# Fitting a minibinder to a Vibrio tRNA-modifying enzyme

A phenylalanine on a loop is the landmark of this site on tRNA-uridine aminocarboxypropyltransferase from Vibrio. Nearby, a helix presents a tryptophan and a row of positively charged side chains.

The target sequence: MRVHAVHQLVEYRLSQATKPFSARGSKVERCPYCRIARTYCICAHQPDPTAGFAILLLYSDNEVLKPSNTGRLIADVCSEAYAYQWSRTEPDTNMLSLLQNPSYQPILVFPESYLFDSNDLVPDDKPTFIQDKIPLFIFLDASWREARRIYRKSEYLHHLPVISIQPEKISEYVMRKSDQEQHLATCEVAALVLQEFDMNEVSLKLQAWFEVFKESYMLSKTREKRDFSRPILTQYLSDSKVEK

The starting minibinder, 94 residues long: GDDEEYYFEIGMDILEAAKRNDKEEVKRLLEIAKGRNEEILEKILKELEENKDDPKAEMEKYKKLSKEEKVLFLELYVAYRQNPELFEEIFKER

This is the structural model for those sequences.
Amino acid sequence: MRVHAVHQLVEYRLSQATKPFSARGSKVERCPYCRIARTYCICAHQPDPTAGFAILLLYSDNEVLKPSNTGRLIADVCSEAYAYQWSRTEPDTNMLSLLQNPSYQPILVFPESYLFDSNDLVPDDKPTFIQDKIPLFIFLDASWREARRIYRKSEYLHHLPVISIQPEKISEYVMRKSDQEQHLATCEVAALVLQEFDMNEVSLKLQAWFEVFKESYMLSKTREKRDFSRPILTQYLSDSKVEK
Amino acid sequence: GDDEEYYFEIGMDILEAAKRNDKEEVKRLLEIAKGRNEEILEKILKELEENKDDPKAEMEKYKKLSKEEKVLFLELYVAYRQNPELFEEIFKER
């Protein structure tokens, strides 16, 4: 199992907790990496990472500590993943340096409908890749309200190219999803962004991994509707064996 | 300043109410915003109603707004786009 920046951020944040609720006060002993109950841990099945793109996850509040966080799943499939805690007044200097790194082309994933004041820099439906640069997709992993506050307060994001998932593509995806959640998880947004950039194989890898995560996460719940035969994991493992 | 944060918070509350089609909650929140500054609220509602269908006209008016007015306009504009019929009913009732 490959350790990445989100795993390291979780470890750091847990070490700073005055009350280690998730580590001791939790009803469920969880894997420190996938954050699923240890009995149902999926780390042995972590997909191989894909190169050719990078991600930056900017986390608000305690989002990175939530066992239900799906930004971690994007880092599972991405070979170059970065993760930082957002600070309104003291942004991480390594994060700022990353945005200035000439090897990367930063692209903010954010609804264009909320970018009224920067219309002379509003990108086309998708930014054109710059030759010899790696796209760095930036996700604000926060509640809807907090993501908008982060954007408004973070001037270093205001001149970045933006990619936004069109409402029709969101609706099309929602009709096909395996669950009835109408709000997209961070990793679902990432999967749609990857499709927009013709990275369909890693997008499908992420979607399959998200299905495994959802099944396994629900097994840690004390709900009677759990399927302990794990049909999603079984199918995932079967598909991996025939990847030829 | 303080007014920017106020309009952001109440604007987000209005947006969330509009997304769930809660017309009465939107009206209640608009009355609260009116109580804080009637001139600003009425100016922004008028700008929204007059420019909702012309993005270029909306941008030109937006550029002239103060910082707190821009925040309120953006939030109401987004809320309108989420539920145009709800806001059209509110405009008619005014």
């Amino acid at each position: 199992m490959r350790v990445h920046a989100v795993h390291q951020l979780v470890e750091y944040r847990l070490s700073q907790a005055t009350k280690p609720f998730s580590a001791r006060g939790s009803k469920v002993e969880r894997c420190p990496y996938c954050r699923i109950a240890r009995t149902y841990c999926i780390c042995a099945h972590q997909p191989d990472p894909t190169a050719g793109f990078a991600i930056l996850l900017l986390y608000s509040d305690n989002e990175v500590l939530k066992p239900s966080n799906t930004g971690r799943l994007i880092a599972d499939v991405c070979s170059e993943a970065y993760a930082y805690q957002w600070s309104r007044t003291e942004p991480d200097t390594n994060m700022l340096s990353l945005l200035q790194n000439p090897s990367y082309q930063p692209i903010l994933v954010f609804p264009e409908s909320y970018l009224f004041d920067s219309n002379d820099l509003v990108p086309d439906d998708k930014p054109t890749f710059i030759q010899d640069k790696i796209p760095l997709f930036i996700f604000l992993d926060a509640s809807w309200r907090e993501a908008r506050r982060i954007y408004r307060k973070s001037e270093y994001l205001h001149h970045l190219p933006v990619i936004s998932i069109q409402p029709e593509k969101i609706s099309e995806y929602v009709m096909r999803k395996s669950d009835q959640e109408q709000h997209l998880a961070t990793c679902e947004v990432a999967a749609l962004v990857l499709q927009e950039f013709d990275m369909n194989e890693v997008s499908l890898k992420l979607q399959a991994w998200f299905e495994v995560f959802k099944e396994s996460y629900m097994l840690s719940k004390t709900r009677e509707k759990r399927d302990f035969s794990r049909p999603i994991l079984t199918q995932y493992l079967s598909d991996s064996k025939v990847e030829k | 300043g303080d007014d920017e944060e106020y309009y952001f918070e109440i604007g987000m509350d209005i947006l969330e109410a509009a997304k769930r089609n809660d017309k009465e909650e939107v009206k209640r929140l608009l009355e609260i915003a009116k109580g804080r500054n009637e001139e600003i609220l009425e100016k922004i509602l008028k700008e929204l109603e007059e420019n909702k269908d012309d993005p270029k006209a909306e941008m030109e008016k937006y550029k002239k707004l103060s910082k707190e007015e821009k925040v309120l306009f953006l939030e109401l504009y987004v809320a309108y786009r989420q539920n145009p019929e709800l806001f059209e009913e509110i405009f008619k009732e005014r």

Every structure here, and every gain, loss or tie, is computed rather than measured. Residues numbered above 100 belong to the target, and the rest to the binder. At the start, binder helix 1 lies against the charged helix, while helices 4 and 5 gather around the phenylalanine, F116. Each variant is compared with the current lead, the best design so far.

## 1. What do F to Y at position 8 and L to F at position 74 do?

The predicted effect is negative. In the starting design, F8 rests against R148, R149 and R152, and L74 touches F116. Both substitutions add bulk, so crowding is plausible, but the variant cannot be placed reliably and neither can be blamed alone.

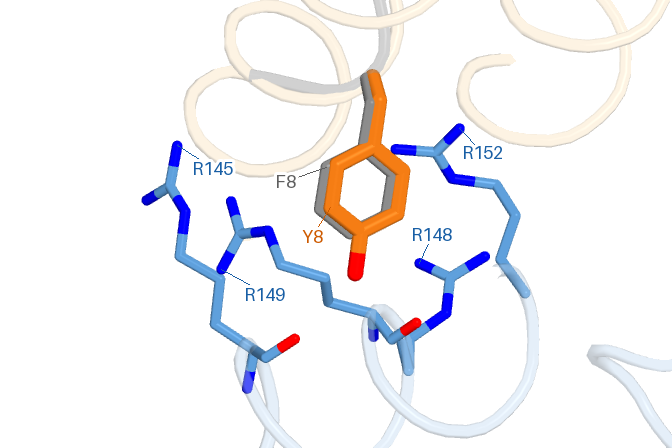
F to Y at position 8, overlaid on the earlier pose, with the old side chain gray, the new one orange, and target R145, R148, R149 and R152 blue. Dashes in these pictures mark polar contacts in a single prediction; only those that persist from model to model count as bonds in the text.

## 2. How does M to Y at position 12 fare?

Predicted affinity decreases. M12 on helix 1 lies against R145 and R148. A flexible methionine may fit between the arginines more easily than a rigid ring, though the tyrosine's placement is uncertain.

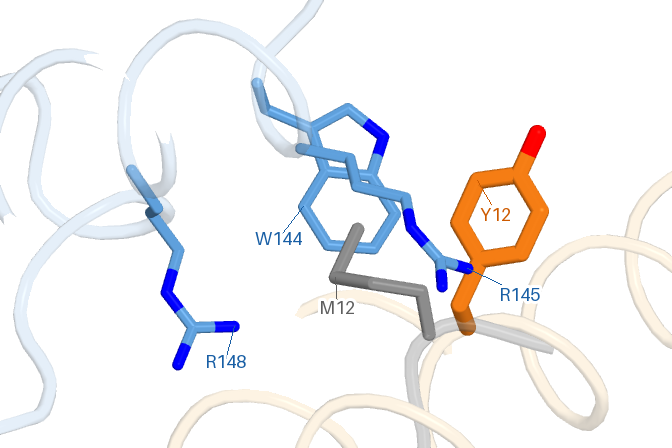
M to Y at position 12, beside target W144, R145 and R148.

## 3. What about M to W at position 12 with E to W at position 58?

This variant is inferior by the score. Large rings replace both the methionine beside the arginines and a helix 4 glutamate touching F116. No dependable complex emerges to show which matters more.

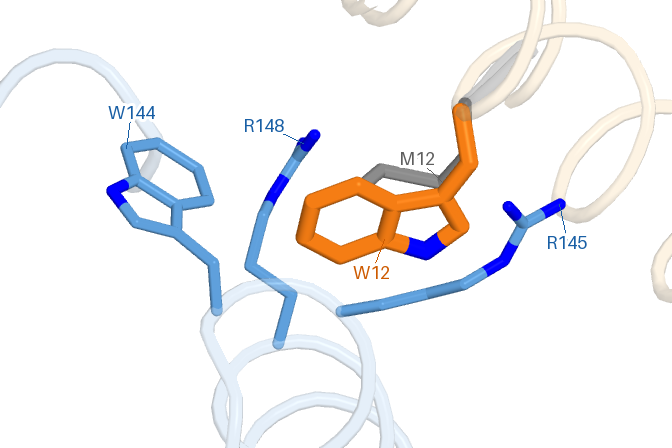
M to W at position 12, overlaid on the earlier pose, near target W144, R145 and R148.

## 4. What follows from E to Y at position 5?

The substitution is predicted to be damaging. E5 on helix 1 forms salt bridges with R152 and K153. The new binding geometry is unresolved, but a neutral tyrosine cannot supply that charge pairing.

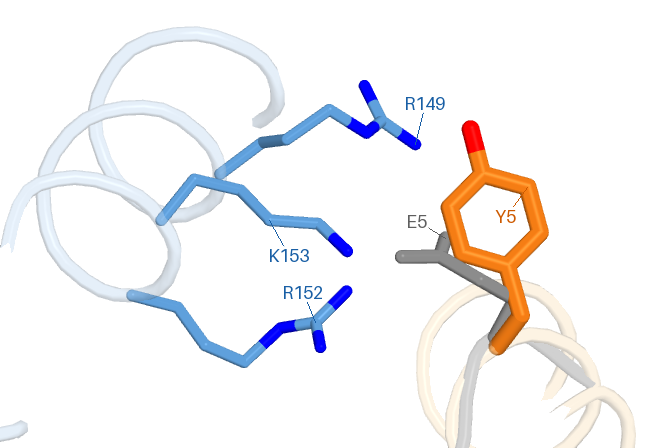
E to Y at position 5, overlaid on the earlier pose, near target R149, R152 and K153.

## 5. What does M to K at position 59 change?

Predicted affinity increases, and this variant becomes the current lead. The lysine on helix 4 keeps methionine's contact with F116 and adds a salt bridge to D120. Its long hydrocarbon stem and charged tip probably suit a loop offering both a ring and an acid.

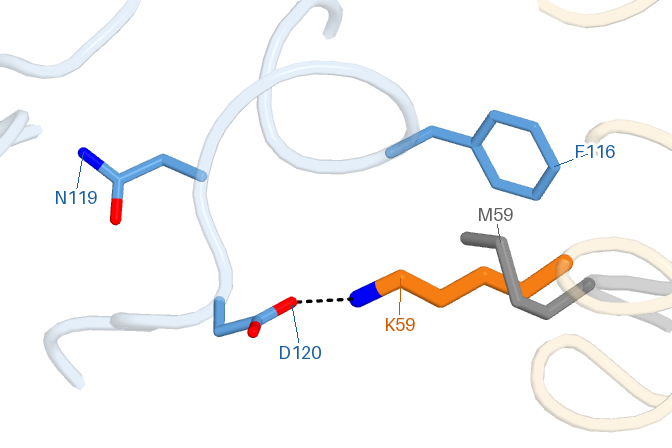
M to K at position 59, with target F116, N119 and D120.

## 6. How do E to R at position 16 and E to D at position 58 fare?

The predicted effect is strongly negative. In the current lead, E16 on helix 1 touches W144 and pairs with R145, while E58 meets F116. Arginine might repel R145, and aspartate has less reach, but there is no trustworthy structure to check either idea.

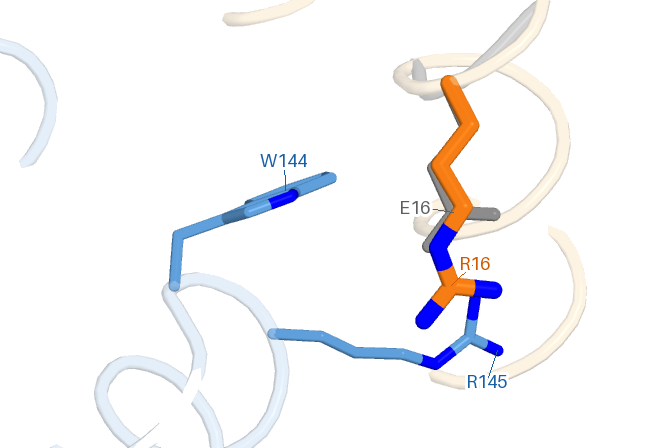
E to R at position 16, overlaid on the earlier pose, near target W144 and R145.

## 7. What about E to W at position 16 with E to L at position 58?

The pair is predicted to be advantageous, and both are carried forward. W16 lies against W144 but gives up the salt bridge to R145, and L58 only grazes F116. E9 also loses its backbone hydrogen bond to R145. Contact between the two tryptophans may outweigh these losses, though neither substitution is tested alone.

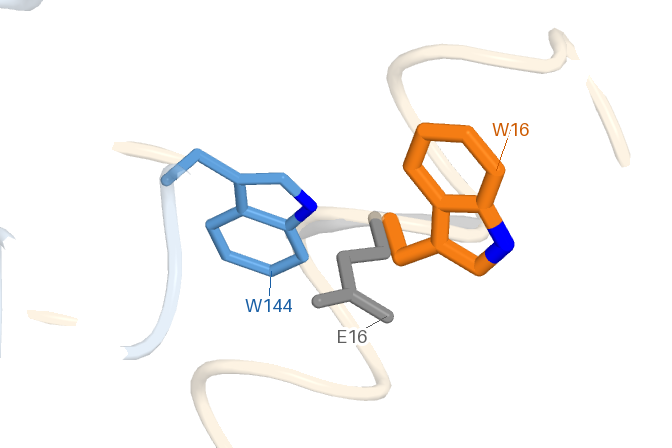
E to W at position 16 beside target W144, with the old binder overlaid on the new pose.

## 8. What comes of L to K at position 74 and V to L at position 78?

The variant is superior by the score and takes over as the current lead. On helix 5, K74 touches F116 as leucine did. L78 trades valine's contact with Y114 for glancing ones with E112, S113, L115 and R148, and E9 loses its salt bridge to R145. These contacts do not explain the gain.

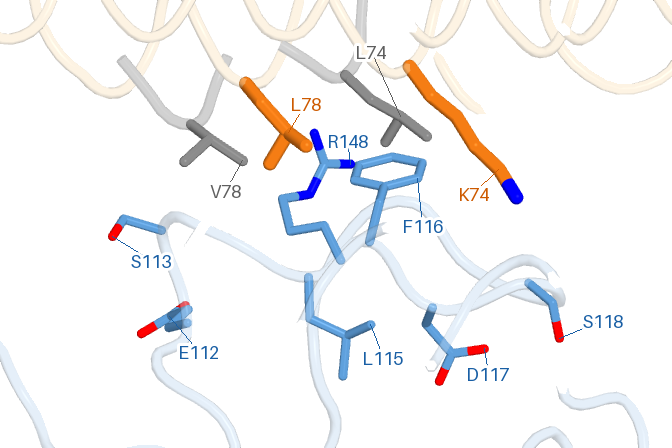
V to L at position 78 and L to K at position 74, with target E112, S113, L115, F116 and R148.

## 9. What does D to L at position 13 do?

Predicted affinity decreases sharply. D13 on helix 1 forms a salt bridge with R145, which leucine merely brushes. With positions 9 and 16 no longer paired to that arginine, losing its remaining acidic partner is the likely cost.

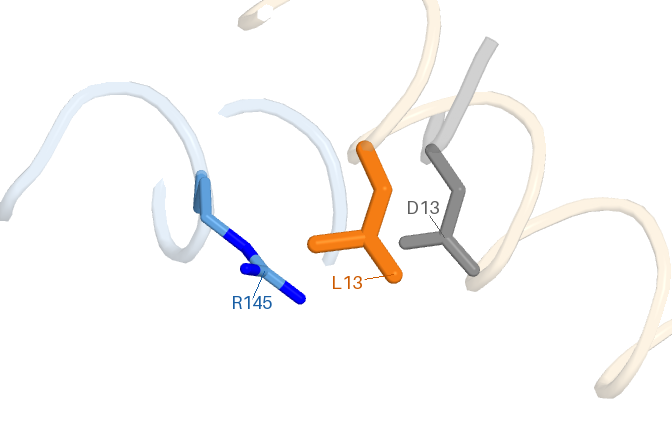
D to L at position 13, beside target R145.

## 10. How do E to W at position 9 and M to E at position 12 fare?

Together they are predicted to be very damaging. The first removes the acid paired with R149, and the second puts a charge where methionine nestles against R145, R148 and R149. Either could be responsible, and the variant finds no convincing orientation.

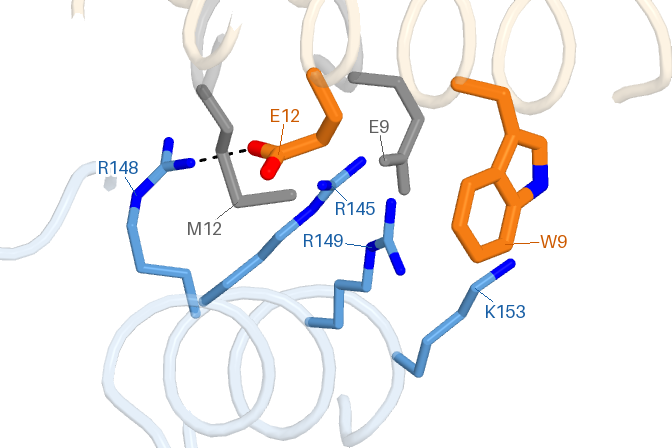
M to E at position 12 and E to W at position 9, with target R145, R148, R149 and K153.

## 11. What about M to W at position 12 with K to W at position 59?

This variant is far inferior by the score, with no reliable pose. K59 by now only skims N119 and L121, whereas M12 sits against three arginines. Every variant replacing M12 loses ground, which suggests trouble there, though W59 may contribute.

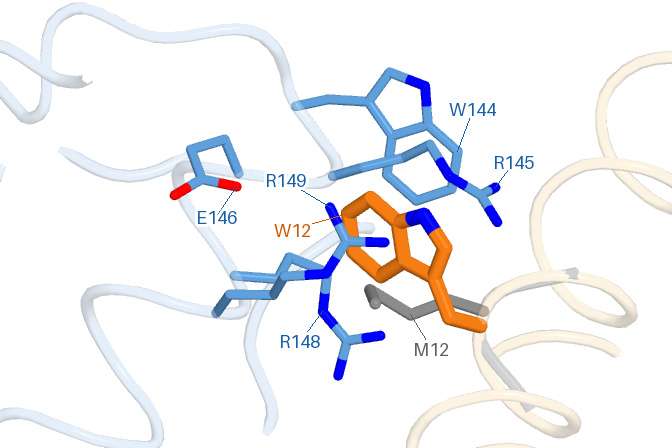
M to W at position 12, overlaid on the earlier pose, near target W144, R145, E146, R148 and R149.

## 12. What follows from E to Y at position 9 and L to V at position 78?

The predicted effect is large and negative, and the new contacts are uncertain. Tyrosine removes the charge that pairs with R149, while valine replaces a lightly engaged leucine. Earlier leads carry V78, so suspicion falls on position 9, without proof.

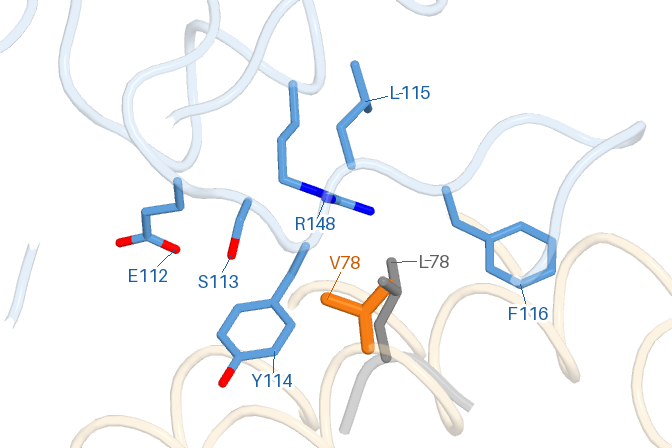
L to V at position 78, with target E112, S113, Y114, L115, F116 and R148.

## 13. What does L to I at position 78 change?

Predicted affinity increases, and I78 joins the current lead. Where leucine makes only glancing contacts, isoleucine settles against Y114, and binder R81 gains hydrogen bonds to the backbone of S113 and L115. Branching closer to the main chain may help helix 5 seat itself in this design.

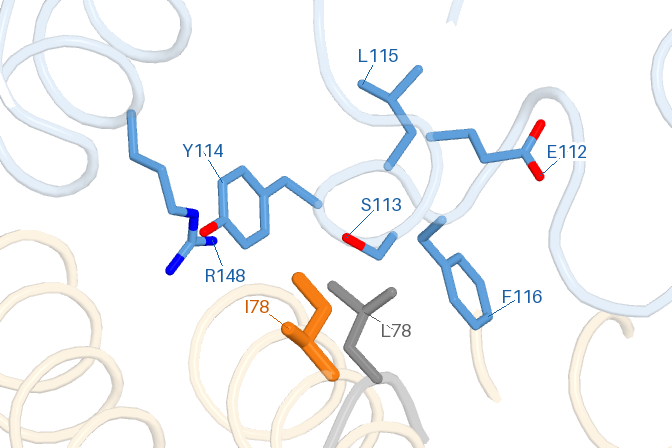
L to I at position 78, with target E112, S113, Y114, L115, F116 and R148.

## 14. How does E to Q at position 5 fare?

It is predicted to be severely damaging, and the binder's placement becomes uncertain. Glutamine has nearly glutamate's shape but no charge for R152 and K153. Together with the tyrosine variant, this points to charge as what position 5 supplies.

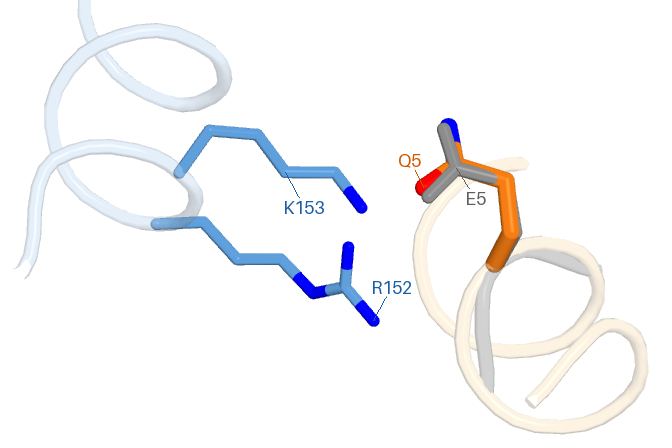
E to Q at position 5, overlaid on the earlier pose, near target R152 and K153.

## 15. What does Y to V at position 77 do?

It is predicted to be tolerated, scoring about the same, and the current lead keeps Y77. Valine on helix 5 still touches F116, but R81 loses both backbone hydrogen bonds, suggesting that they are not essential.

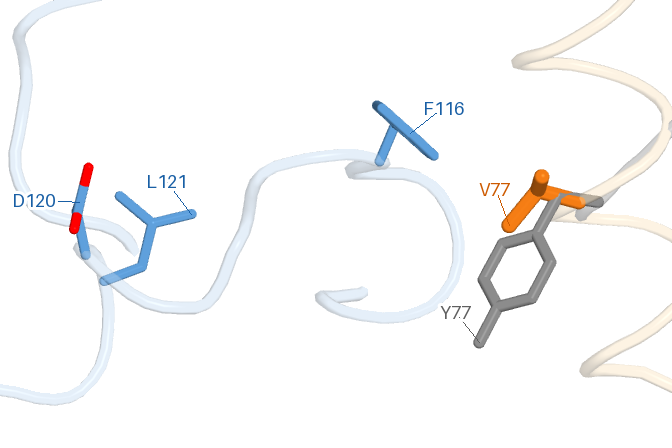
Y to V at position 77, with target F116, D120 and L121.

## What this target wants

The best design overall is variant 13, far superior to the start by the score, with a confidently modelled interface. It carries the new residues W16, L58, K59, K74 and I78.

Its sequence: GDDEEYYFEIGMDILWAAKRNDKEEVKRLLEIAKGRNEEILEKILKELEENKDDPKALKEKYKKLSKEEKVLFKELYIAYRQNPELFEEIFKER

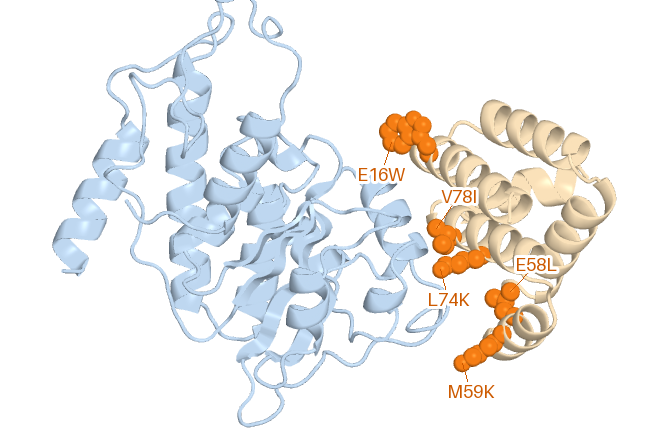
The final complex, with the target pale blue, the binder pale orange and side chains that differ from the start as orange spheres.

The predictions favor acids facing the target's basic helix: E5 for R152 and K153, E9 for R149, D13 for R145 and E75 for R148. Single substitutions support this most directly at positions 5 and 13, while E75 is untested.

They also favor nonpolar contacts among those charges, with F8 and a flexible M12 against the arginines, and L15 and W16 against W144. Around F116, the rings of Y62, F73 and Y77 join the long K74 side chain, though valine also serves at 77. At position 78, facing Y114, isoleucine is preferred over leucine.

The changes to avoid, by these predictions, are neutralizing the acids at 5, 13 and probably 9, putting a large ring at 12, and possibly adding positive charge at 16.